Mutating an antibody against a FAS1 domain-containing protein

The target was a FAS1 domain-containing protein: MKDIVETAMEAGSFKTLVTAVQAAGLVDALKSPGPFTVFAPNDEAFSKLPAGTVEGLLKDLPKLKSVLTYHVISGKVMSAQAIQLATTQKPARVPTLQGSPVELKLEGLFTKVLYVNNAKVIATDIEATNGVIHVIDSVILPPNM

The starting antibody Fv, numbered sequentially along each chain, with H: and L: distinguishing its heavy and light residues from the target's, was: VH: QVQLQESGPGLVKPSETLSLTCTVSGFSSDPHGDHWVRQAPGKGLEWLGVIYSEGGQDYNTPFTSRLTISVDTSKNQFSLKLSSVTAADTAVYYCARQEFLFEFHWGQGTLVTVSS VL: EIVLTQSPDFQSVTPKEKVTITCRASQSVGYVLHWYQQKPDQSPKLLIKHAKKLESGIPSRFSGSGSGTDFTLTINSLEAEDAATYYCQQLLLLQWTFGQGTKLEIK

The predicted pose of the binder on its target:
């Protein structure tokens, strides 16, 4: 079993995320023992951003670091636990590595789906040696950006 | 290493505003959260609120009407103001920083007594 | 709000004995739970982070166990200097909450 960074690199669907993590100098931090939970936007999620957004972030490394660390929370929070928090707290407000919290919530009429802010969680519980990855369908942005 | 030190008046009169400053030694451009926690004599720990390096803030529900947390980045300081104090606000006040990678550092605490 | 309930509130203990203190969360916090020691007139001192990880500089007689809702702090072979109040803290949610504390005294 591999760490979060290695796991994302080997999946092949997180090329933009991996490039961004490398550019922001976050590889060593995300290889730390943690544990961490990462809400990982896949390459399709990045493509939903307005044209030029990723390019602009790559030219503004402090802002890029802020966006990337907003996707990371402390602890190994498996999907069942995240769903329980969202159900009981309405919504659950959870601090991120960036500092500002994300909101975990369930939406849907017949089938409840987990969201982090406005991003849908589309795959869950990808375990790594130092945490867990959940795949999201859009990039989440810290407040005041 | 990050070190925190609380400062401010040890005595505050009822109905006035309690004002404390936490000075943080050490420089970091990394995101962090700066917290206030208090402990009344003989009681447990009570979280008051947080201000984030990006400027947002959150307060514990009982304090939302009386508490302001602010930051002065030029002095590497953050502050607490608690208005309309009573004897129930007598406590040791701690500042704490949650720094990058979720590591915490606590100040030594400062006693504030609310008395006539 | 996640409520943390410690047990016992108070315990009088004999040196060299094994002591256990429990912390129960009203809902799962996974591993995002810390243990603190506080001696009179001192700030809280972090002992255990993430339920099980011993903080640097803390004697190995301290250990933590548990996950989810049930957590235990263990002191193997109690020392006189371990007389203190112990708190658990959850940090999973933005609003930190602390257990009410467990006071240990030496017989």
């Amino acid at each position: 079993m591999k760490d979060i960074v290695e796991t994302a690199m080997e999946a092949g669907s997180f090329k933009t995320l991996v490039t961004a993590v490398q550019a922001a100098g976050l590889v060593d931090a995300l290889k730390s023992p943690g544990p961490f939970t990462v809400f990982a936007p896949n390459d399709e999620a990045f493509s939903k951003l307005p044209a030029g957004t990723v390019e602009g972030l790559l030219k503004d490394l402090p802002k890029l670091k802020s966006v990337l660390t907003y996707h990371v929370i402390s602890g190994k929070v498996m999907s069942a636990q995240a769903i329980q928090l969202a159900t009981t707290q309405k919504p659950a407000r959870v601090p991120t590595l960036q500092g500002s919290p994300v909101e975990l919530k369930l939406e849907g009429l017949f089938t409840k789906v987990l969201y982090v802010n406005n991003a849908k969680v589309i795959a869950t519980d990808i375990e790594a040696t130092n945490g867990v990855i959940h795949v999201i369908d859009s990039v989440i942005l810290p407040p005041n950006m | 290493q990050v070190q925190l030190q609380e400062s401010g008046p040890g005595l505050v009169k009822p109905s006035e505003t309690l004002s404390l400053t936490c000075t943080v030694s050490g420089f970091s451009s990394d995101p962090h959260g700066d917290h206030w926690v208090r402990q009344a004599p003989g009681k447990g720990l009570e979280w008051l609120g947080v201000i984030y390096s990006e400027g947002g803030q959150d307060y514990n529900t009982p304090f939302t009407s009386r508490l302001t947390i602010s930051v002065d980045t030029s002095k590497n300081q953050f502050s607490l103001k608690l208005s309309s104090v009573t004897a129930a606000d007598t406590a040791v006040y701690y500042c704490a920083r949650q720094e990058f990678l979720f590591e915490f550092h606590w100040g030594q605490g400062t006693l504030v007594t609310v008395s006539s | 709000e996640i409520v943390l309930t410690q047990s016992p509130d108070f315990q009088s203990v004999t040196p060299k004995e094994k002591v256990t203190i429990t912390c129960r969360a009203s809902q799962s916090v996974g591993y995002v739970l810390h243990w603190y020691q506080q001696k009179p007139d001192q700030s809280p001192k972090l002992l255990i982070k993430h339920a099980k990880k011993l903080e640097s500089g803390i004697p190995s007689r301290f250990s933590g166990s548990g996950s989810g809702t049930d957590f235990t702090l263990t002191i193997n072979s109690l020392e006189a200097e371990d007389a203190a109040t112990y708190y658990c803290q959850q940090l999973l949610l933005l609003q930190w909450t602390f257990g009410q504390g467990t006071k240990l005294e030496i017989k």

All structures and binding effects here were computed rather than measured, and may be mistaken.

The first candidate was H:Phe100Tyr + L:Tyr31Asn + L:Leu92Phe. H:Phe100 lay against the target's Ala29, Lys65, Thr69 and Leu97, L:Leu92 touched Leu85, and L:Tyr31 had no stable partner. The candidate scored below its parent, the starting design, and was dropped. Although the light chain gained Pro35 and Val77, H:Tyr100 lost Ala29 and Leu97, so poorer heavy-chain packing may have outweighed the gains.

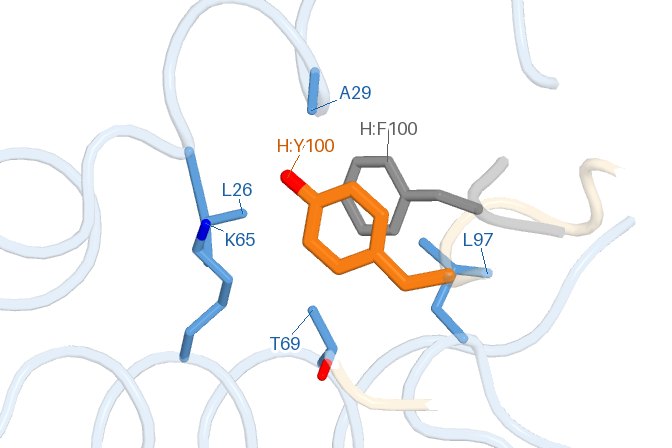
H:Phe100Tyr is shown with the old side chain gray, the new one orange, and target residues, including Lys65, Thr69 and Leu97, blue. Only one of the repeated predictions is pictured each time, with dashes for its possible hydrogen bonds; the text goes by what most predictions agree on, which may be fewer bonds.

Next came H:Ser29Asp + H:Pro31Asn + L:Leu94Ile. The serine had no lasting contact, the proline rested on Gln98, and the leucine met Arg93 and Pro95. The modelled interaction got stronger, and this became the parent. H:Asn31 added a hydrogen bond to Gln98, a plausible source of the gain. H:Asp29 took over a salt bridge to Lys65 from H:Asp30, while L:Ile94 kept the leucine's contacts.

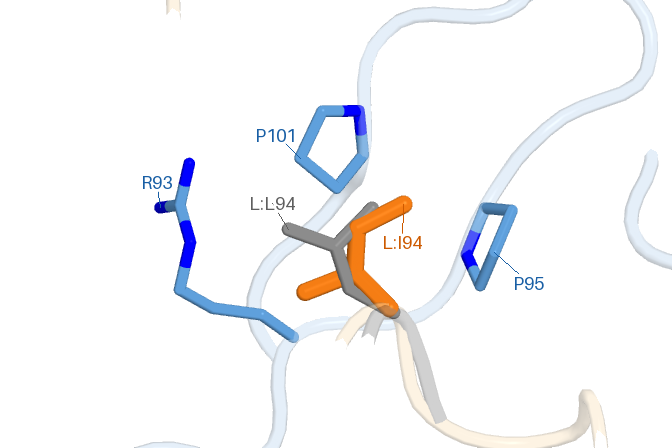
L:Leu94Ile is shown beside the target's Arg93, Pro95 and Pro101.

H:Asn31Asp + H:Tyr52Gln + H:Ser53Ile changed that asparagine, a tyrosine lying across Gly99, Ser100 and Pro101, and a serine grazing Gln98. It was expected to be a much weaker binder. The hydrogen bond to Gln98 disappeared, and H:Gln52 reached only Gly99. Its new bond to the backbone there probably could not replace a ring's broad packing.

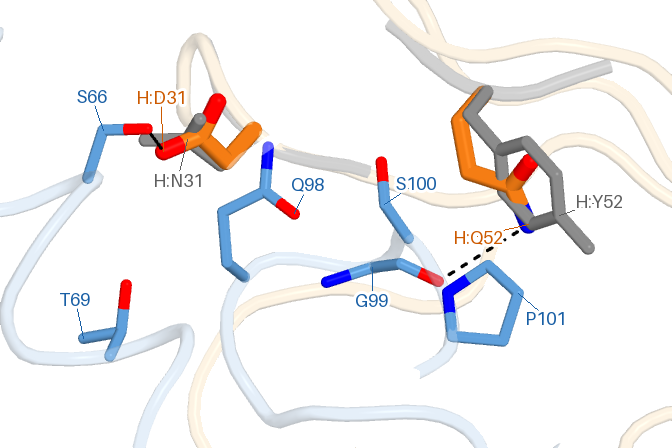
H:Tyr52Gln + H:Asn31Asp appears with the target's Gln98 through Pro101.

In H:Phe102Ile + L:Leu92Phe, the original phenylalanine sat among Phe36, Ile73, Ser74, Thr96 and Leu97, and the leucine against Leu85. This pair was far inferior by the score, and no reliable complex emerged. Perhaps the smaller, branched isoleucine could not fill the ring's place.

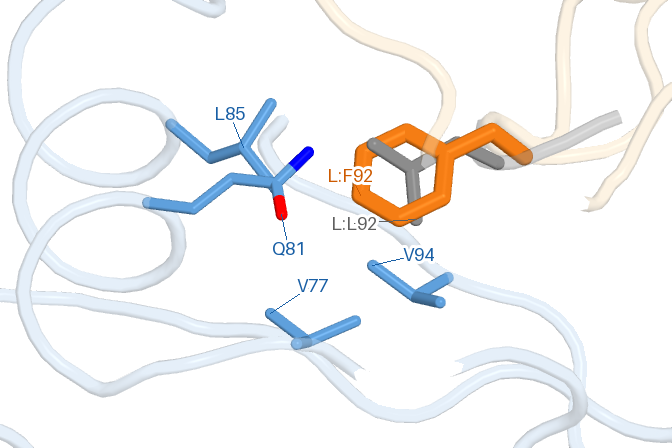
L:Leu92Phe is drawn near the target's Val77, Gln81 and Leu85.

H:Asn31Tyr + H:Phe100Glu + L:Leu93Trp replaced the asparagine bonded to Gln98, the ring touching Leu26, Ala29, Lys65 and Leu97, and a leucine against Gln89. It scored far below the parent and could not be placed with confidence. A charge on a largely nonpolar patch was one possible cause, and added bulk at the other sites another.

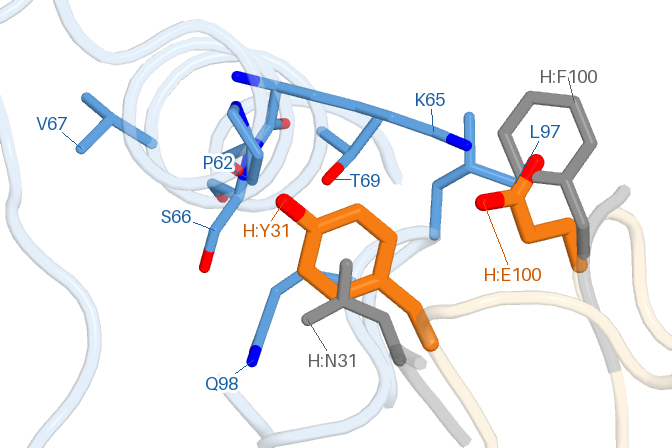
H:Phe100Glu + H:Asn31Tyr is overlaid on the parent's pose near the target's Lys65, Leu97 and Gln98.

L:Gly30Thr + L:Tyr31Asn altered the first light-chain loop, where the glycine only brushed Gln81 and the tyrosine had no steady partner. These mutations were expected to enhance affinity, and both were carried forward. L:Thr30 now met Lys76, Val77 and Gln81, and L:Asn31 met Pro35. Modest side chains apparently let a little-used loop join the interface.

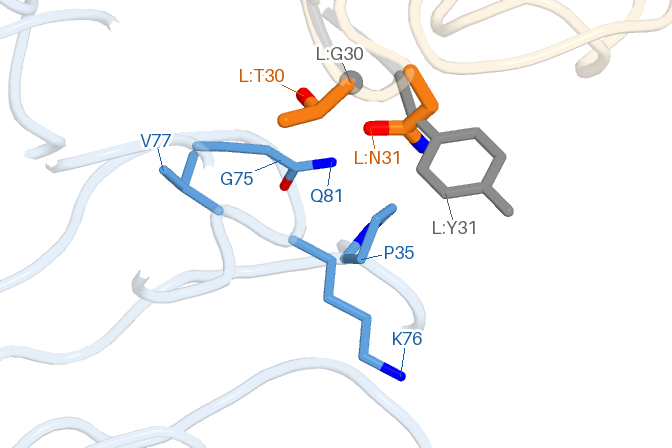
L:Gly30Thr + L:Tyr31Asn is shown with the target's Pro35, Lys76, Val77 and Gln81.

With H:Glu99Gln + H:Phe100Tyr + L:Leu92Phe, a glutamate without stable contacts changed alongside the ring on the Leu97 patch and the leucine on Leu85. The candidate scored about level with the parent, which stayed. L:Phe92 added Val77 and Gln81, but H:Tyr100 touched only Lys65 and Thr69, so gains and losses may have cancelled.

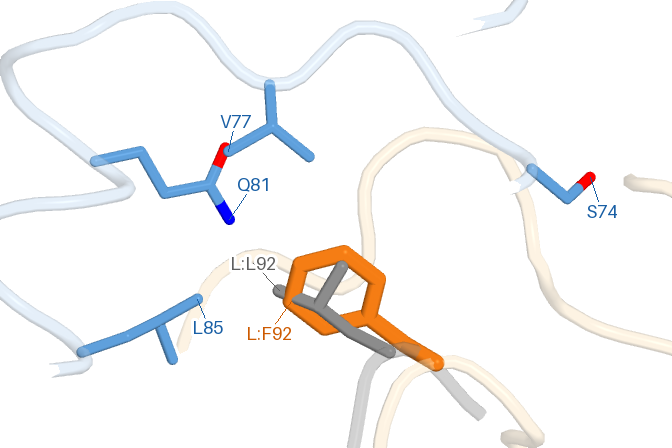
L:Leu92Phe appears among the target's Ser74, Val77, Gln81 and Leu85.

H:Phe100Trp + H:Phe102Tyr + L:Ile94Trp exchanged both rings touching Leu97 and the isoleucine against Arg93 and Pro95. The modelled interaction got much weaker, with no dependable binding arrangement. All three side chains grew, which suggested crowding without identifying where.

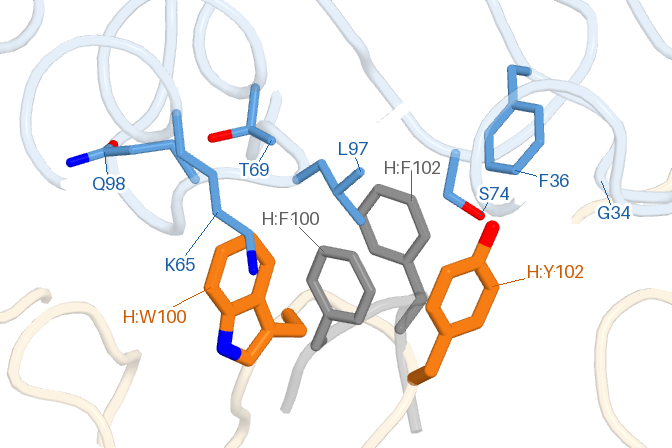
H:Phe102Tyr + H:Phe100Trp is drawn with the target's Phe36, Lys65 and Leu97.

Then came H:Ser53Gln + H:Glu54Met + L:Ile94Tyr. The serine skimmed Gln98, the glutamate hydrogen-bonded to Ser100 and Asn144 and touched Pro143, and the isoleucine lay on Arg93 and Pro95. This set was expected to reduce affinity. L:Tyr94 gained a hydrogen bond to Gly99's backbone, but H:Met54 merely grazed Asn144. Losing the glutamate's polar contacts probably cost more than the tyrosine offered.

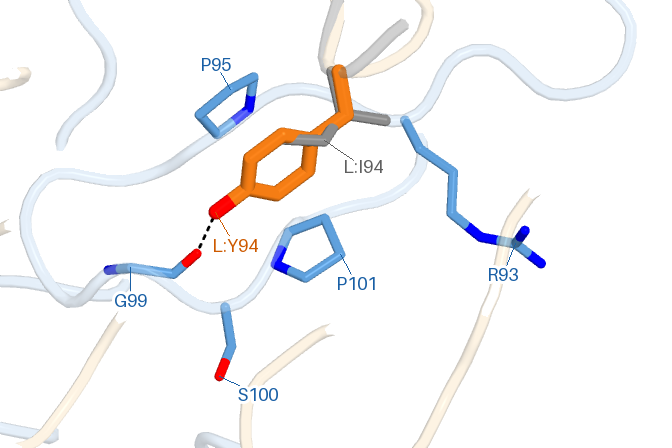
L:Ile94Tyr is shown near the target's Arg93, Pro95, Gly99 and Pro101.

In H:Gly56Ser + L:Leu92Phe + L:Gln95Pro, only the leucine had a steady partner, Leu85. The candidate was superior by the score and became the parent. H:Ser56 reached Pro143, and L:Phe92 spanned Val77 and Leu85, while H:Phe102 traded Ile73, Thr96 and Leu97 for Pro95. L:Pro95 made no lasting contact but may have stiffened its loop, helping the larger ring cover nonpolar surface.

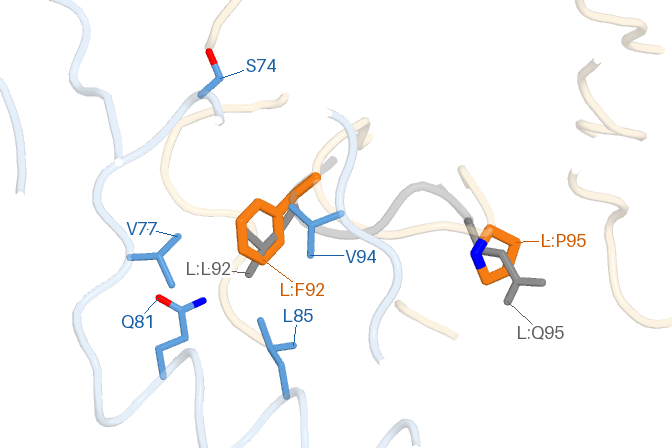
L:Leu92Phe + L:Gln95Pro appears with the target's Val77, Gln81 and Leu85.

H:Tyr52Ala + H:Phe102Tyr + L:Leu93Trp changed the ring over Gly99 through Pro101, the ring on Pro95, and a leucine touching Leu85, Gln89 and Ala92. It was expected to be a far weaker binder, and its placement was uncertain. Lost packing or added bulk could have been responsible, but there were no contacts to settle the question.

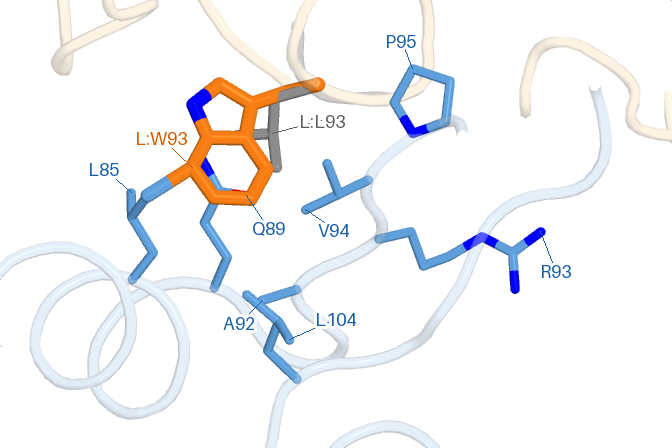
L:Leu93Trp is drawn beside the target's Leu85, Gln89 and Ala92.

H:Tyr52Asp + L:Thr30Ala replaced the same tyrosine and a threonine now resting on Gly75. The pair scored far below the parent. H:Asp52 hydrogen-bonded to Gln98 and Ser100 but lost Pro101, H:Asn31 lost its hydrogen bonds, and L:Ala30 hardly reached the target. New polar bonds again seemed a poor substitute for the ring.

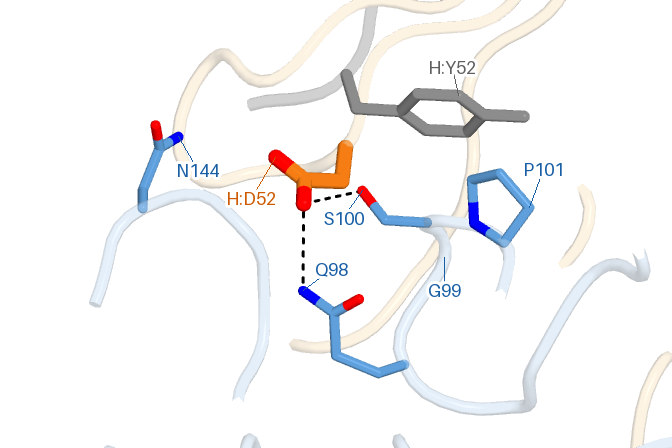
H:Tyr52Asp is shown with the target's Gln98 through Pro101.

For H:Phe100Tyr + L:Lys52Asn, the parent's phenylalanine touched only Leu97, and its lysine had no stable contact. Predicted affinity was essentially unchanged, and the parent was kept. H:Tyr100 still met Leu97 and L:Asn52 found no partner, suggesting that the extra hydroxyl was tolerated but added little.

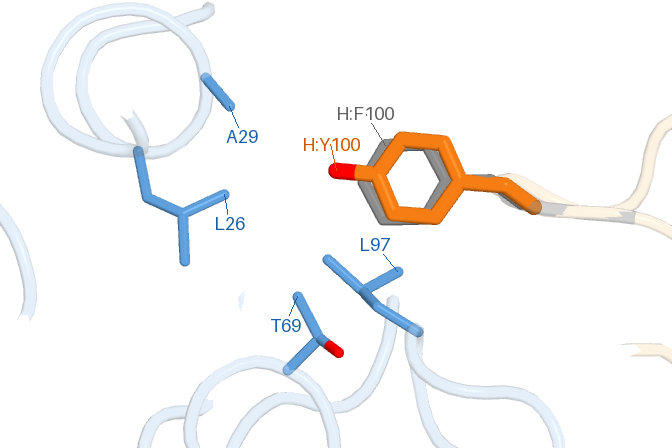
H:Phe100Tyr appears near the target's Leu26, Ala29, Thr69 and Leu97.

H:Tyr52Asn + H:Gln98Tyr + H:Phe100Asp changed the tyrosine over Gly99 through Pro101, a glutamine brushing Gly99, and the ring on Leu97. The mutations were expected to reduce affinity sharply. H:Asn52 kept only glancing contacts, the other two held none steadily, and H:Asn31 lost Ser66 and Gln98. Replacing two contacting rings with short polar groups likely removed too much packing.

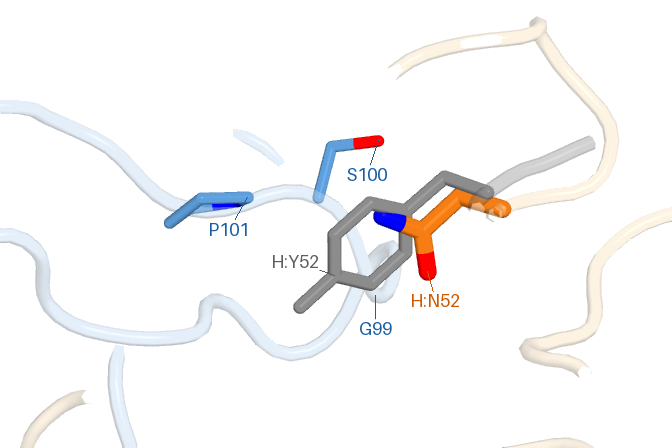
H:Tyr52Asn is drawn with the target's Gly99, Ser100 and Pro101.

H:Tyr52Val + H:Ser56Glu + L:Thr30Pro altered that tyrosine, the serine on Pro143 and the threonine on Gly75. By the score, it was greatly inferior. H:Glu56 gained a hydrogen bond to Ser100, but H:Val52 touched only Gly99, L:Pro30 made faint contacts, and H:Asn31 again lost its partners. A small nonpolar side chain apparently could not stand in for the ring either.

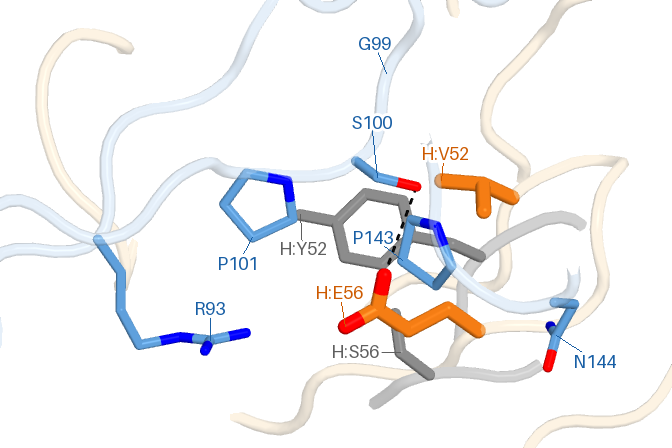
H:Ser56Glu + H:Tyr52Val is shown near the target's Gly99, Ser100, Pro101 and Pro143.

The best design overall carried H:Ser29Asp + H:Pro31Asn + H:Gly56Ser + L:Gly30Thr + L:Tyr31Asn + L:Leu92Phe + L:Leu94Ile + L:Gln95Pro. It scored far above the start, with a confidently predicted interface, and its sequence was: VH: QVQLQESGPGLVKPSETLSLTCTVSGFSDDNHGDHWVRQAPGKGLEWLGVIYSEGSQDYNTPFTSRLTISVDTSKNQFSLKLSSVTAADTAVYYCARQEFLFEFHWGQGTLVTVSS VL: EIVLTQSPDFQSVTPKEKVTITCRASQSVTNVLHWYQQKPDQSPKLLIKHAKKLESGIPSRFSGSGSGTDFTLTINSLEAEDAATYYCQQLFLIPWTFGQGTKLEIK

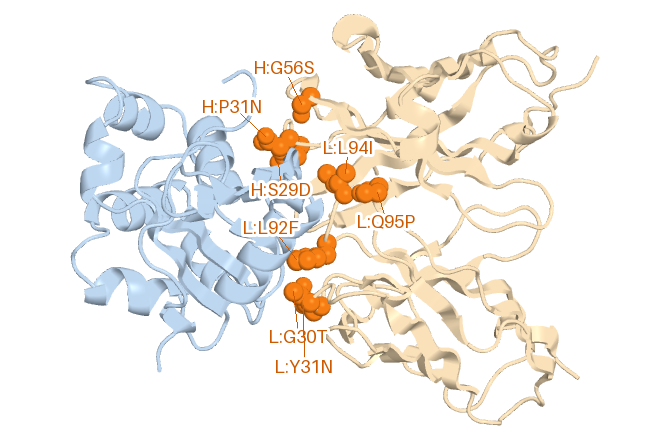
The whole final complex is shown with the target pale blue, the binder pale orange, and side chains that differ from the start as orange spheres.

For this target, the predictions favored aromatic packing edged by hydrogen bonds. H:Tyr52 covered Gly99 through Pro101, while H:Phe100 and H:Leu101 met Leu97, and H:Phe102 met Pro95. Around them, H:Asn31 bonded to Ser66 and Gln98, H:Glu54 bonded to Ser100 and Asn144, and H:Asp58 formed a salt bridge with Arg93. In the light chain, they favored a compact L:Thr30 by Gly75 and nonpolar side chains in the third loop: L:Phe92 and L:Leu93 around Leu85, and L:Ile94 on Pro95 and Pro101, its backbone bonded to that of Arg93.

Because mutations always came in groups, individual roles remained inferences, and L:Leu92Phe appeared in candidates scoring above, below and level with their parents. Still, every candidate that replaced H:Tyr52 or H:Phe102, put an acid in place of H:Phe100, or put tryptophan in place of L:Leu93 scored far lower. The predictions favored avoiding those changes, keeping the central rings, and adding contacts at the edges.